# Reading a minibinder's interface with phospholipase A2

A tryptophan projects from a helix of our target, phospholipase A2 from Actinomycetes, offering both a broad ring and a hydrogen-bond donor. Around it lie small helical residues, an isoleucine and a loop rich in aromatics.

Target sequence: MRTTLRNLGATVTVAVSVGAGALLGAGTAAAVDIPAVTDQYLFSTSLSGFESIRNQAPYSGQLDWSSDGCSWSPDTPFGWQFLPGCHRHDFGYRNYKKQGRFTSANRLKIDDNLYTDLKSVCGSNIACKGAAWTYYQAVRKFGG

Starting 63-residue minibinder: DEELFNLMTILYAMPEEEAVKILRDYAEKNFTGKEAEDIIKVFKFFYPIWQRPLRIHNGLEPQ

Predicted starting complex, target first:
């Protein structure tokens, strides 16, 4: 039992004797996990948040922020602001290729994200959603 | 909305004049007049673009 003190003593002994100097050195030397940052920007960031981050272009030596916009389709068809969605789609394709992760399954995930992003611009506007659908079908058929 | 988009996919594979007639009939029965006109405008805008290969904007290096 008994004792709660015995359990605490054992834990403290293991933790204290190992960590101090090594933790400081390791923490300051750790490389950024670029694939994880890529995925956070693609899949765990709002579209407006992504565009704001893109304007700062963080990790620019390791992340490709270049874009052709919406390619041979308009960037703002009928005034609908699709360009940020196309920026994120380009970011996904280019950085997954750079990282050697551009598989068919990952392309589908990046393409599905484009559709979600473009629909988020549309709200309830059915013609806008039709345009978003058309962009999505085009990248599914011809992207790569 | 999925019904409309499935129809549009079929209509892109048809001659434009026929496709627009079918789309107009569907849209006028199912949406407001303004929505129907906007749907038709979007379809007609993308129809010629859809007939040619989409540029692979992520498979090309920046120029």
């Amino acid at each position: 039992m008994r004792t709660t003190l015995r359990n605490l003593g054992a834990t403290v002994t293991v933790a204290v004797s190992v960590g101090a100097g090594a933790l400081l050195g390791a923490g300051t030397a750790a490389a950024v996990d670029i694939p994880a940052v890529t995925d956070q920007y693609l899949f765990s960031t709002s579209l407006s948040g992504f565009e704001s981050i893109r304007n700062q272009a963080p990790y620019s030596g390791q992340l490709d922020w270049s874009s052709d916009g919406c390619s041979w389709s308009p960037d703002t068809p009928f005034g609908w602001q699709f360009l940020p969605g196309c920026h994120r789609h380009d970011f996904g394709y280019r950085n997954y290729k750079k990282q050697g992760r551009f598989t068919s399954a990952n392309r589908l995930k990046i393409d599905d994200n484009l559709y979600t992003d473009l629909k988020s611009v549309c709200g309830s506007n059915i013609a806008c959603k039709g345009a978003a659908w058309t962009y999505y079908q085009a990248v599914r058929k011809f992207g790569g | 909305d999925e019904e409309l988009f499935n129809l549009m996919t079929i209509l892109y594979a048809m001659p434009e004049e026929e496709a627009v007639k079918i789309l107009r009939d569907y849209a006028e029965k199912n949406f407001t007049g303004k929505e129907a006109e906007d749907i038709i405008k979007v379809f007609k805008f993308f129809y010629p673009i859809w007939q040619r290969p989409l540029r692979i904007h992520n498979g090309l290096e920046p120029q």

That tryptophan is target W133, and the binder meets its surroundings mainly through helices 1 and 3. All structures here are computed, so read every effect on binding as a prediction rather than a measurement. Each candidate mutates the parent sequence, the best binder so far.

## D1E and R55V

Q: What follows from D1E at the binder's N-terminus and R55V in helix 3?

A: The pair is predicted to diminish binding. E1 keeps aspartate's contact with target I126 and salt bridge to target K129, while position 55 has no steady contact either way. The contacts leave the loss unexplained.

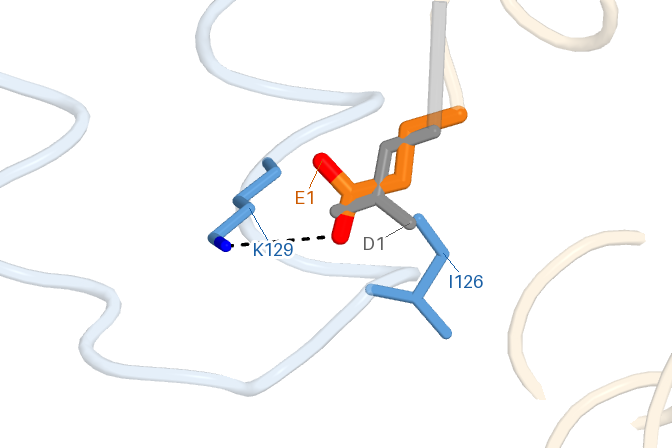
D1E, with the old side chain gray, the new one orange, and target I126 and K129 blue. In every panel, a dashed line is a polar contact in that particular model; the text counts only contacts that most of the models share.

## E2M and F31Y

Q: How do E2M in helix 1 and F31Y in a loop fare?

A: This candidate outperforms in silico and becomes the parent sequence. M2 lies against target W133, which glutamate does not engage, and Y31 retains phenylalanine's contact with target I126. Binder I56 also reaches target W72. Methionine plausibly suits the tryptophan ring, but either mutation could be responsible.

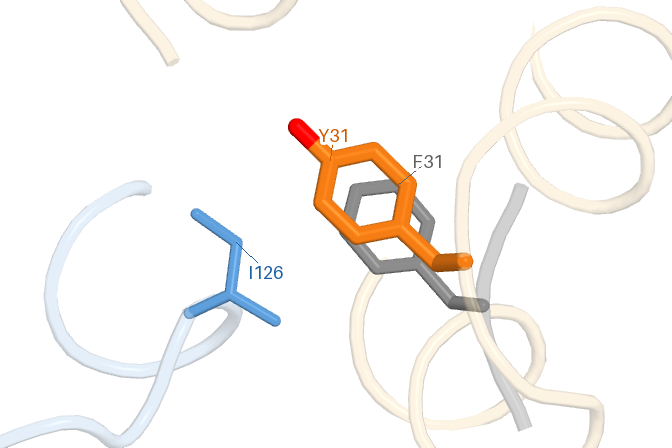
F31Y beside target I126.

## Y12Q and E35Y

Q: What about Y12Q in helix 1 with E35Y in helix 3?

A: A much weaker binder is expected. In the parent sequence, Y12 rests on and hydrogen-bonds to target T134, while E35 touches target I126. The candidate cannot be placed reliably, so its contacts are unknown.

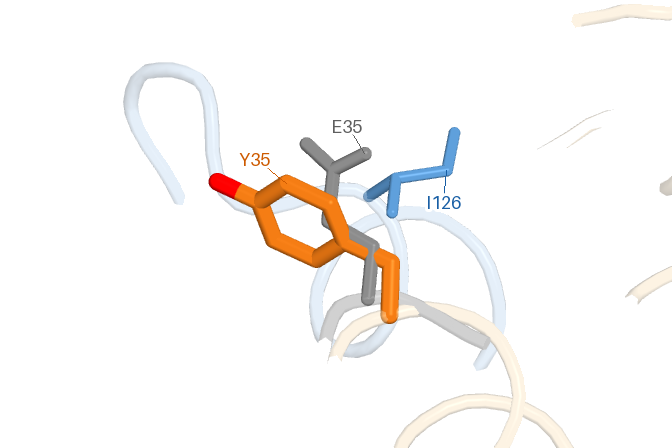
E35Y near target I126.

## L4W and L60M

Q: What happens with L4W in helix 1 and L60M in helix 3?

A: The candidate underperforms in silico. W4 trades leucine's packing against target I126 for a hydrogen bond to its backbone and contact with target A127 and G130. M60 loses a marginal touch on target F142. M2's packing and the F5 and T9 hydrogen bonds to target W133 disappear, suggesting that the larger ring displaces helix 1.

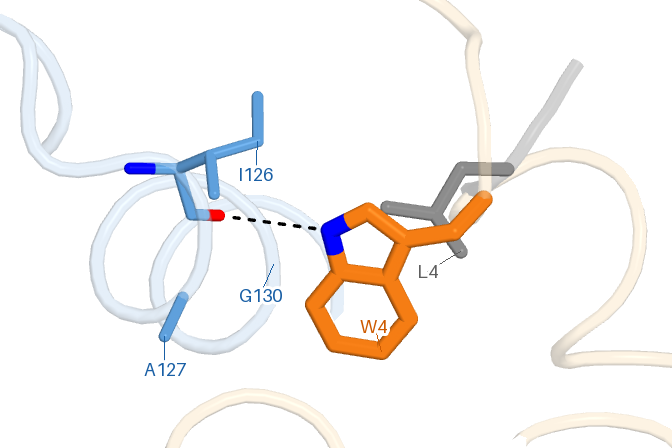
L4W with target I126, A127 and G130.

## E35Y

Q: What does E35Y do alone?

A: It is predicted to diminish binding sharply. Both side chains lean on target I126, so the contacts offer no explanation. This mutation could account for the earlier loss alongside Y12Q, leaving Y12Q's own effect unknown.

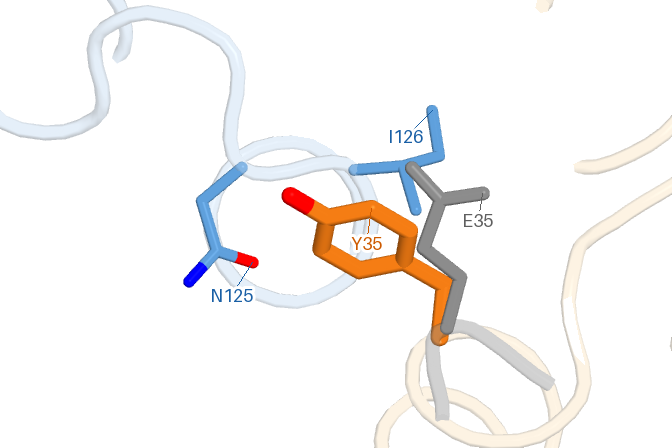
E35Y beside target N125 and I126.

## D1L and N58T

Q: How does terminal D1L combine with N58T in helix 3?

A: The pair underperforms badly in silico. Position 1 still meets target I126, and position 58 still grazes target F142. Binder F45 gains target P77, but binder L4, F5 and E35 all lose target I126, perhaps because the new leucine disturbs their arrangement.

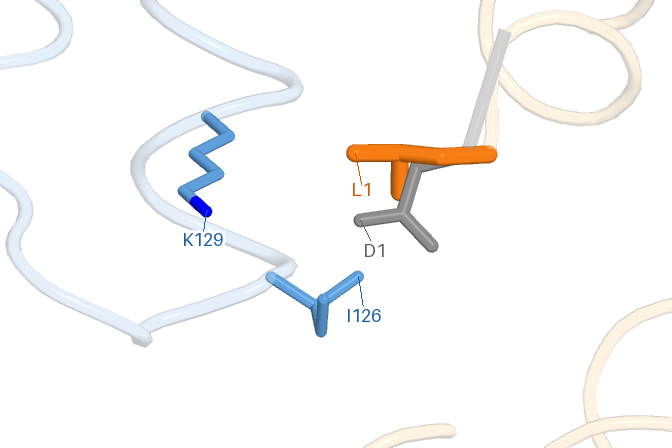
D1L near target I126 and K129.

## F5N and V42L

Q: What comes of F5N in helix 1 and V42L in helix 3?

A: Predicted binding falls steeply, and no dependable pose emerges. In the parent sequence, F5 spans target I126, K129, G130 and W133, while V42 nestles among target F78, W80, A127 and A131. Asparagine sacrifices nonpolar surface and leucine may crowd its niche, but their effects cannot be separated.

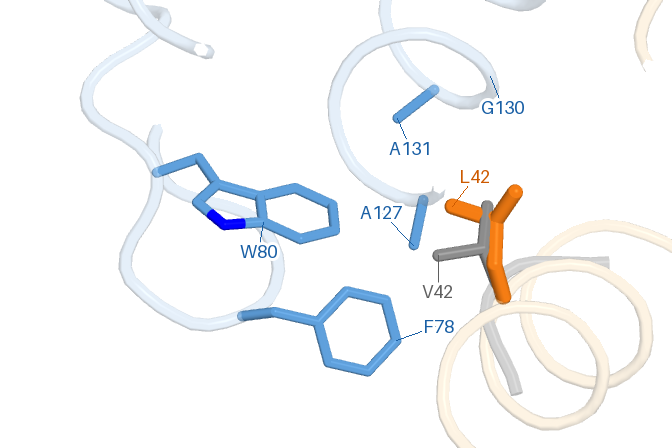
V42L among target F78, W80, A127, G130 and A131.

## Y31I

Q: How does the binder's loop respond to Y31I?

A: The result is expected to be a weaker binder. Position 31 and binder I39 both lose target I126, and binder I56 leaves target W72, although binder P53 gains target F142. The shorter, branched isoleucine probably lacks an aromatic ring's reach.

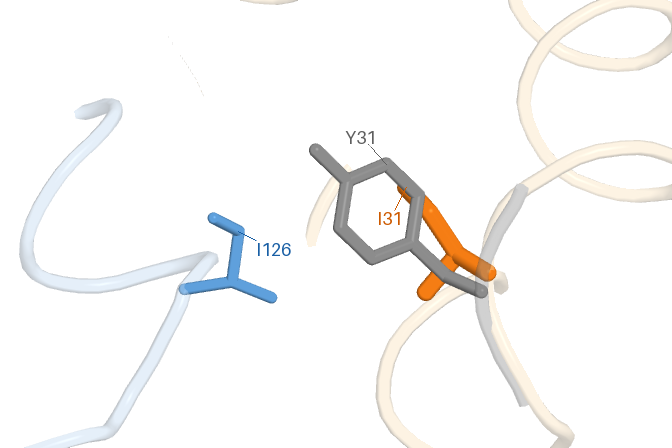
Y31I with target I126.

## T9V and Y31F

Q: What if T9V in helix 1 accompanies the reversion Y31F?

A: Together they are predicted to diminish binding. Valine, lacking threonine's hydroxyl, gives up the hydrogen bond to target W133 and touches target Q137 instead. F31 stays against target I126. Either missing hydroxyl could matter.

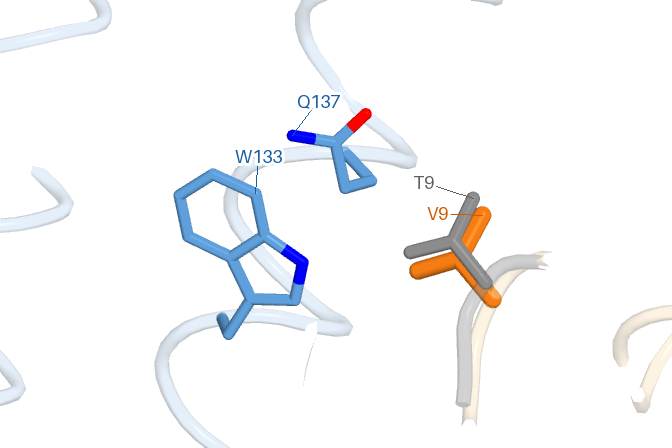
T9V with target W133 and Q137.

## F5L and Q63N

Q: Where does F5L rank when paired with C-terminal Q63N?

A: It underperforms the parent sequence in silico. L5 keeps the packing and backbone hydrogen bond with target W133 but loses target I126, K129 and G130, suggesting leucine is too small to span them. Binder W50 loses target T134, binder P53 gains target F142, and position 63 stays unengaged.

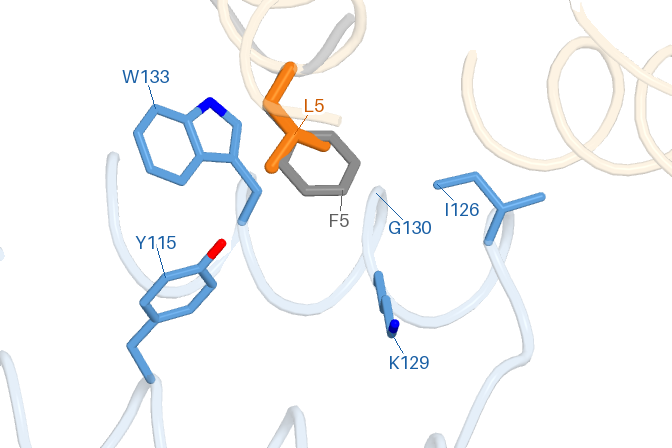
F5L among target Y115, I126, K129, G130 and W133.

## D1S and P62R

Q: What do D1S and P62R, at opposite ends of the binder, do?

A: They are predicted to boost binding, and both join the parent sequence. S1 only brushes target I126, where aspartate sits more closely, and neither residue at 62 holds a steady contact. The gain has no evident source at the interface.

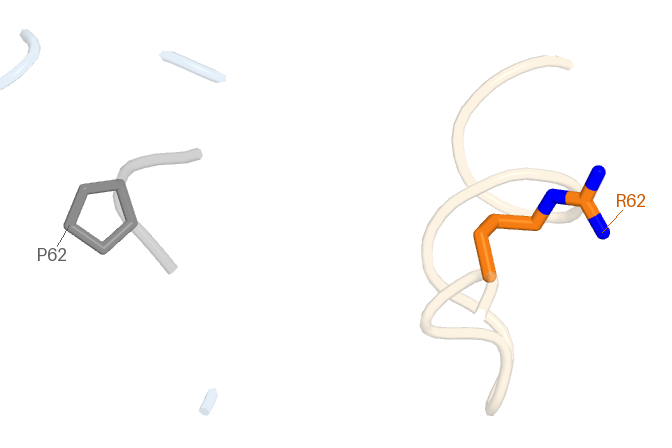
P62R, with the old binder laid onto the new pose and no target residue near enough to draw.

## L4H and D38N

Q: How about L4H in helix 1 with D38N in helix 3?

A: This candidate is expected to be a far weaker binder, and its placement is uncertain. Beforehand, L4 rests against target I126 and D38 skims target A127. The more polar histidine may be a poor partner for isoleucine, though this pair alone cannot show that.

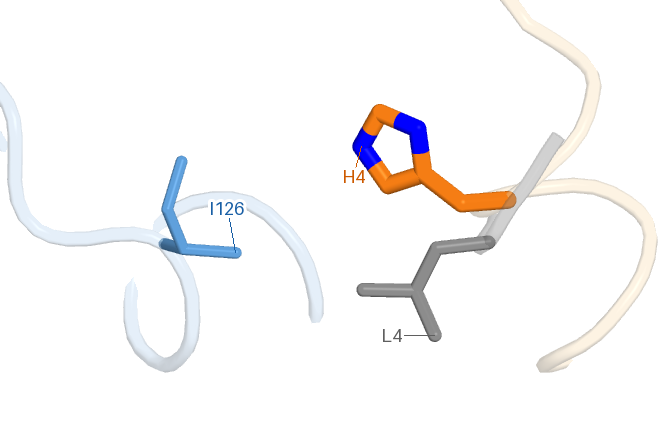
L4H beside target I126.

## P53L

Q: What is the effect of P53L in helix 3?

A: A stronger binder is expected, and the mutation is carried forward. Proline has no steady contact, whereas leucine bridges target W72 and F142. Binder W50 and H57 also gain target F142, and binder F46 gains target P77, though F46 and W50 release target W72. Leucine likely fills a gap between aromatic rings, and removing proline may steady the helix.

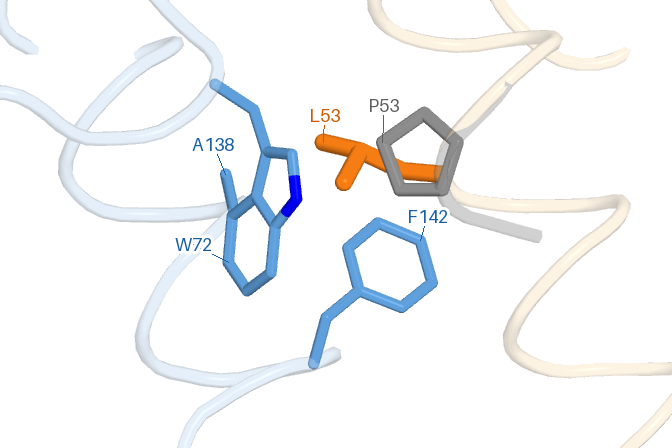
P53L with target W72, A138 and F142.

## N6K and I10E

Q: What happens when N6K and I10E add charges to helix 1?

A: Predicted binding is essentially unchanged, so the parent sequence stays. Position 6 loses a faint touch on target W133, and position 10 remains uninvolved, consistent with both being peripheral.

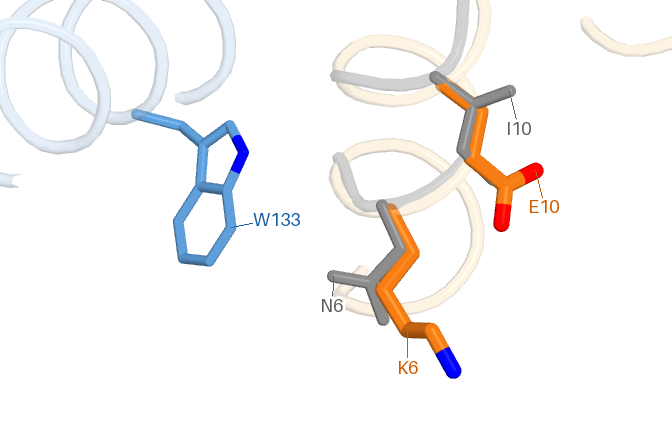
N6K and I10E with target W133.

## E18I and R52K

Q: How do E18I in helix 2 and R52K in helix 3 perform?

A: They roughly match the parent sequence in silico and are not kept. Position 18 stays off the interface, while lysine preserves arginine's charge and glancing contact with target W72.

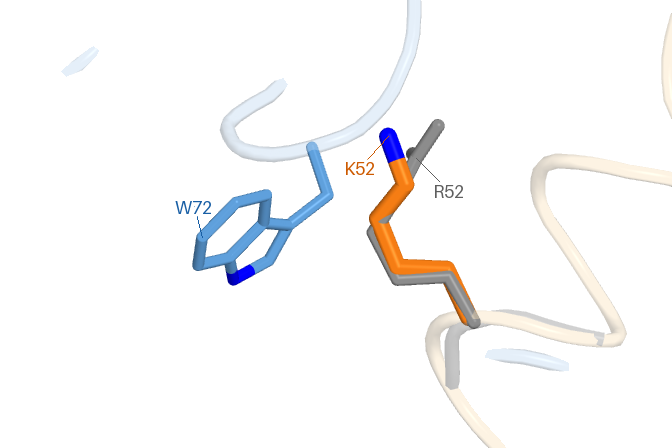
R52K near target W72.

## K34E and R52K

Q: And if R52K comes with K34E, also in helix 3?

A: Again, little change is predicted, and neither is adopted. K52 loses the slight contact with target W72, and the charge reversal at 34 involves no steady target partner.

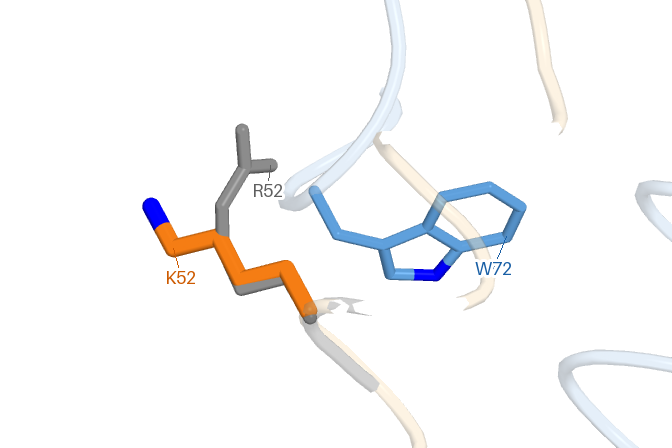
R52K alongside target W72.

## D38N

Q: What does D38N do by itself?

A: Expected binding holds about level, and the parent sequence stands. Aspartate and asparagine both just graze target A127. This points to L4H as the likelier cause of their earlier joint loss.

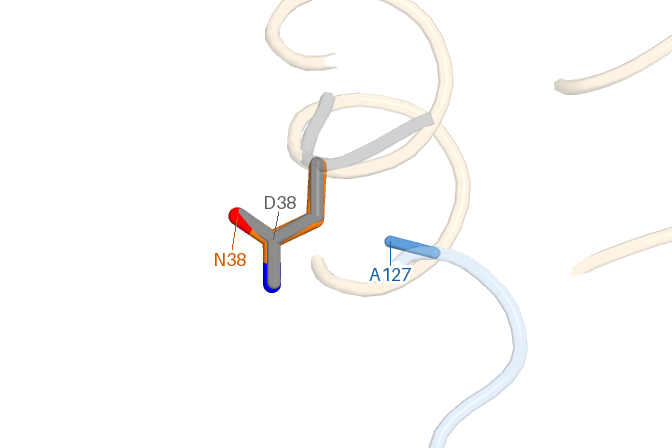
D38N beside target A127.

## F5L and Y31D

Q: What results from combining F5L with Y31D?

A: The candidate greatly underperforms in silico. L5 retains only packing against target W133, and D31 and binder L4 lose target I126. Binder M8 gains target W133, but M2's packing and the hydrogen bonds from positions 5 and 9 vanish. Removing both rings probably loosens this whole patch.

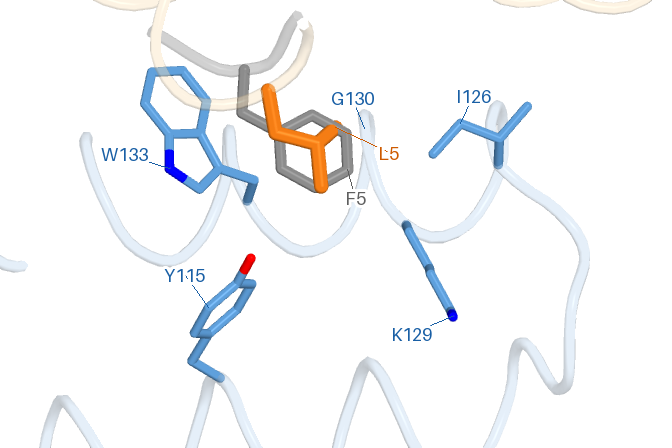
F5L with target Y115, I126, K129, G130 and W133.

## The design with D1S, E2M, F31Y, P53L and P62R

The best design overall carries these five mutations and is expected to be a much stronger binder than the start, with a confidently modelled interface.

Final sequence: SMELFNLMTILYAMPEEEAVKILRDYAEKNYTGKEAEDIIKVFKFFYPIWQRLLRIHNGLERQ

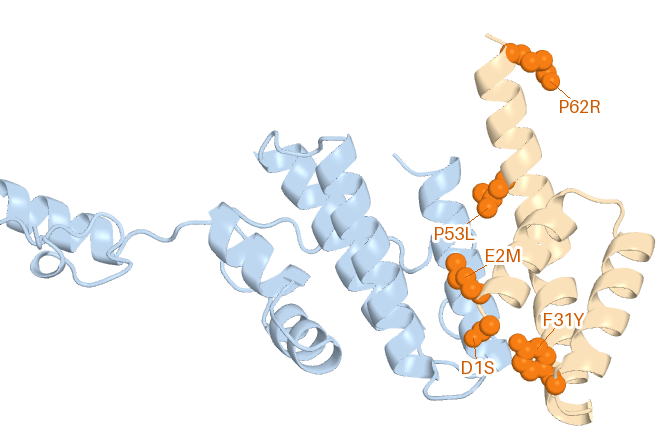
The final complex, with the target pale blue, the binder pale orange and side chains that differ from the start as orange spheres.

## What this target wants

Around target I126 and W133, the predictions favor broad nonpolar coverage: leucine at binder position 4, phenylalanine at 5 and an aromatic ring at 31, supported by methionine at 2 and a hydrogen-bonding threonine at 9. Except at 31, these preferences rest on paired mutations.

Between target W72 and F142, they favor leucine over proline at binder position 53. Binder Y12, I39, V42, F45, F46, W50 and L54 supply much of the remaining, largely hydrophobic interface, though none is tested alone.

The predictions argue against tyrosine in place of binder E35, and suggest avoiding bulky or polar replacements at 4 and smaller side chains at 5 or 31. The substitutions tried at peripheral positions 6, 10, 18, 34, 38 and 52 make little predicted difference.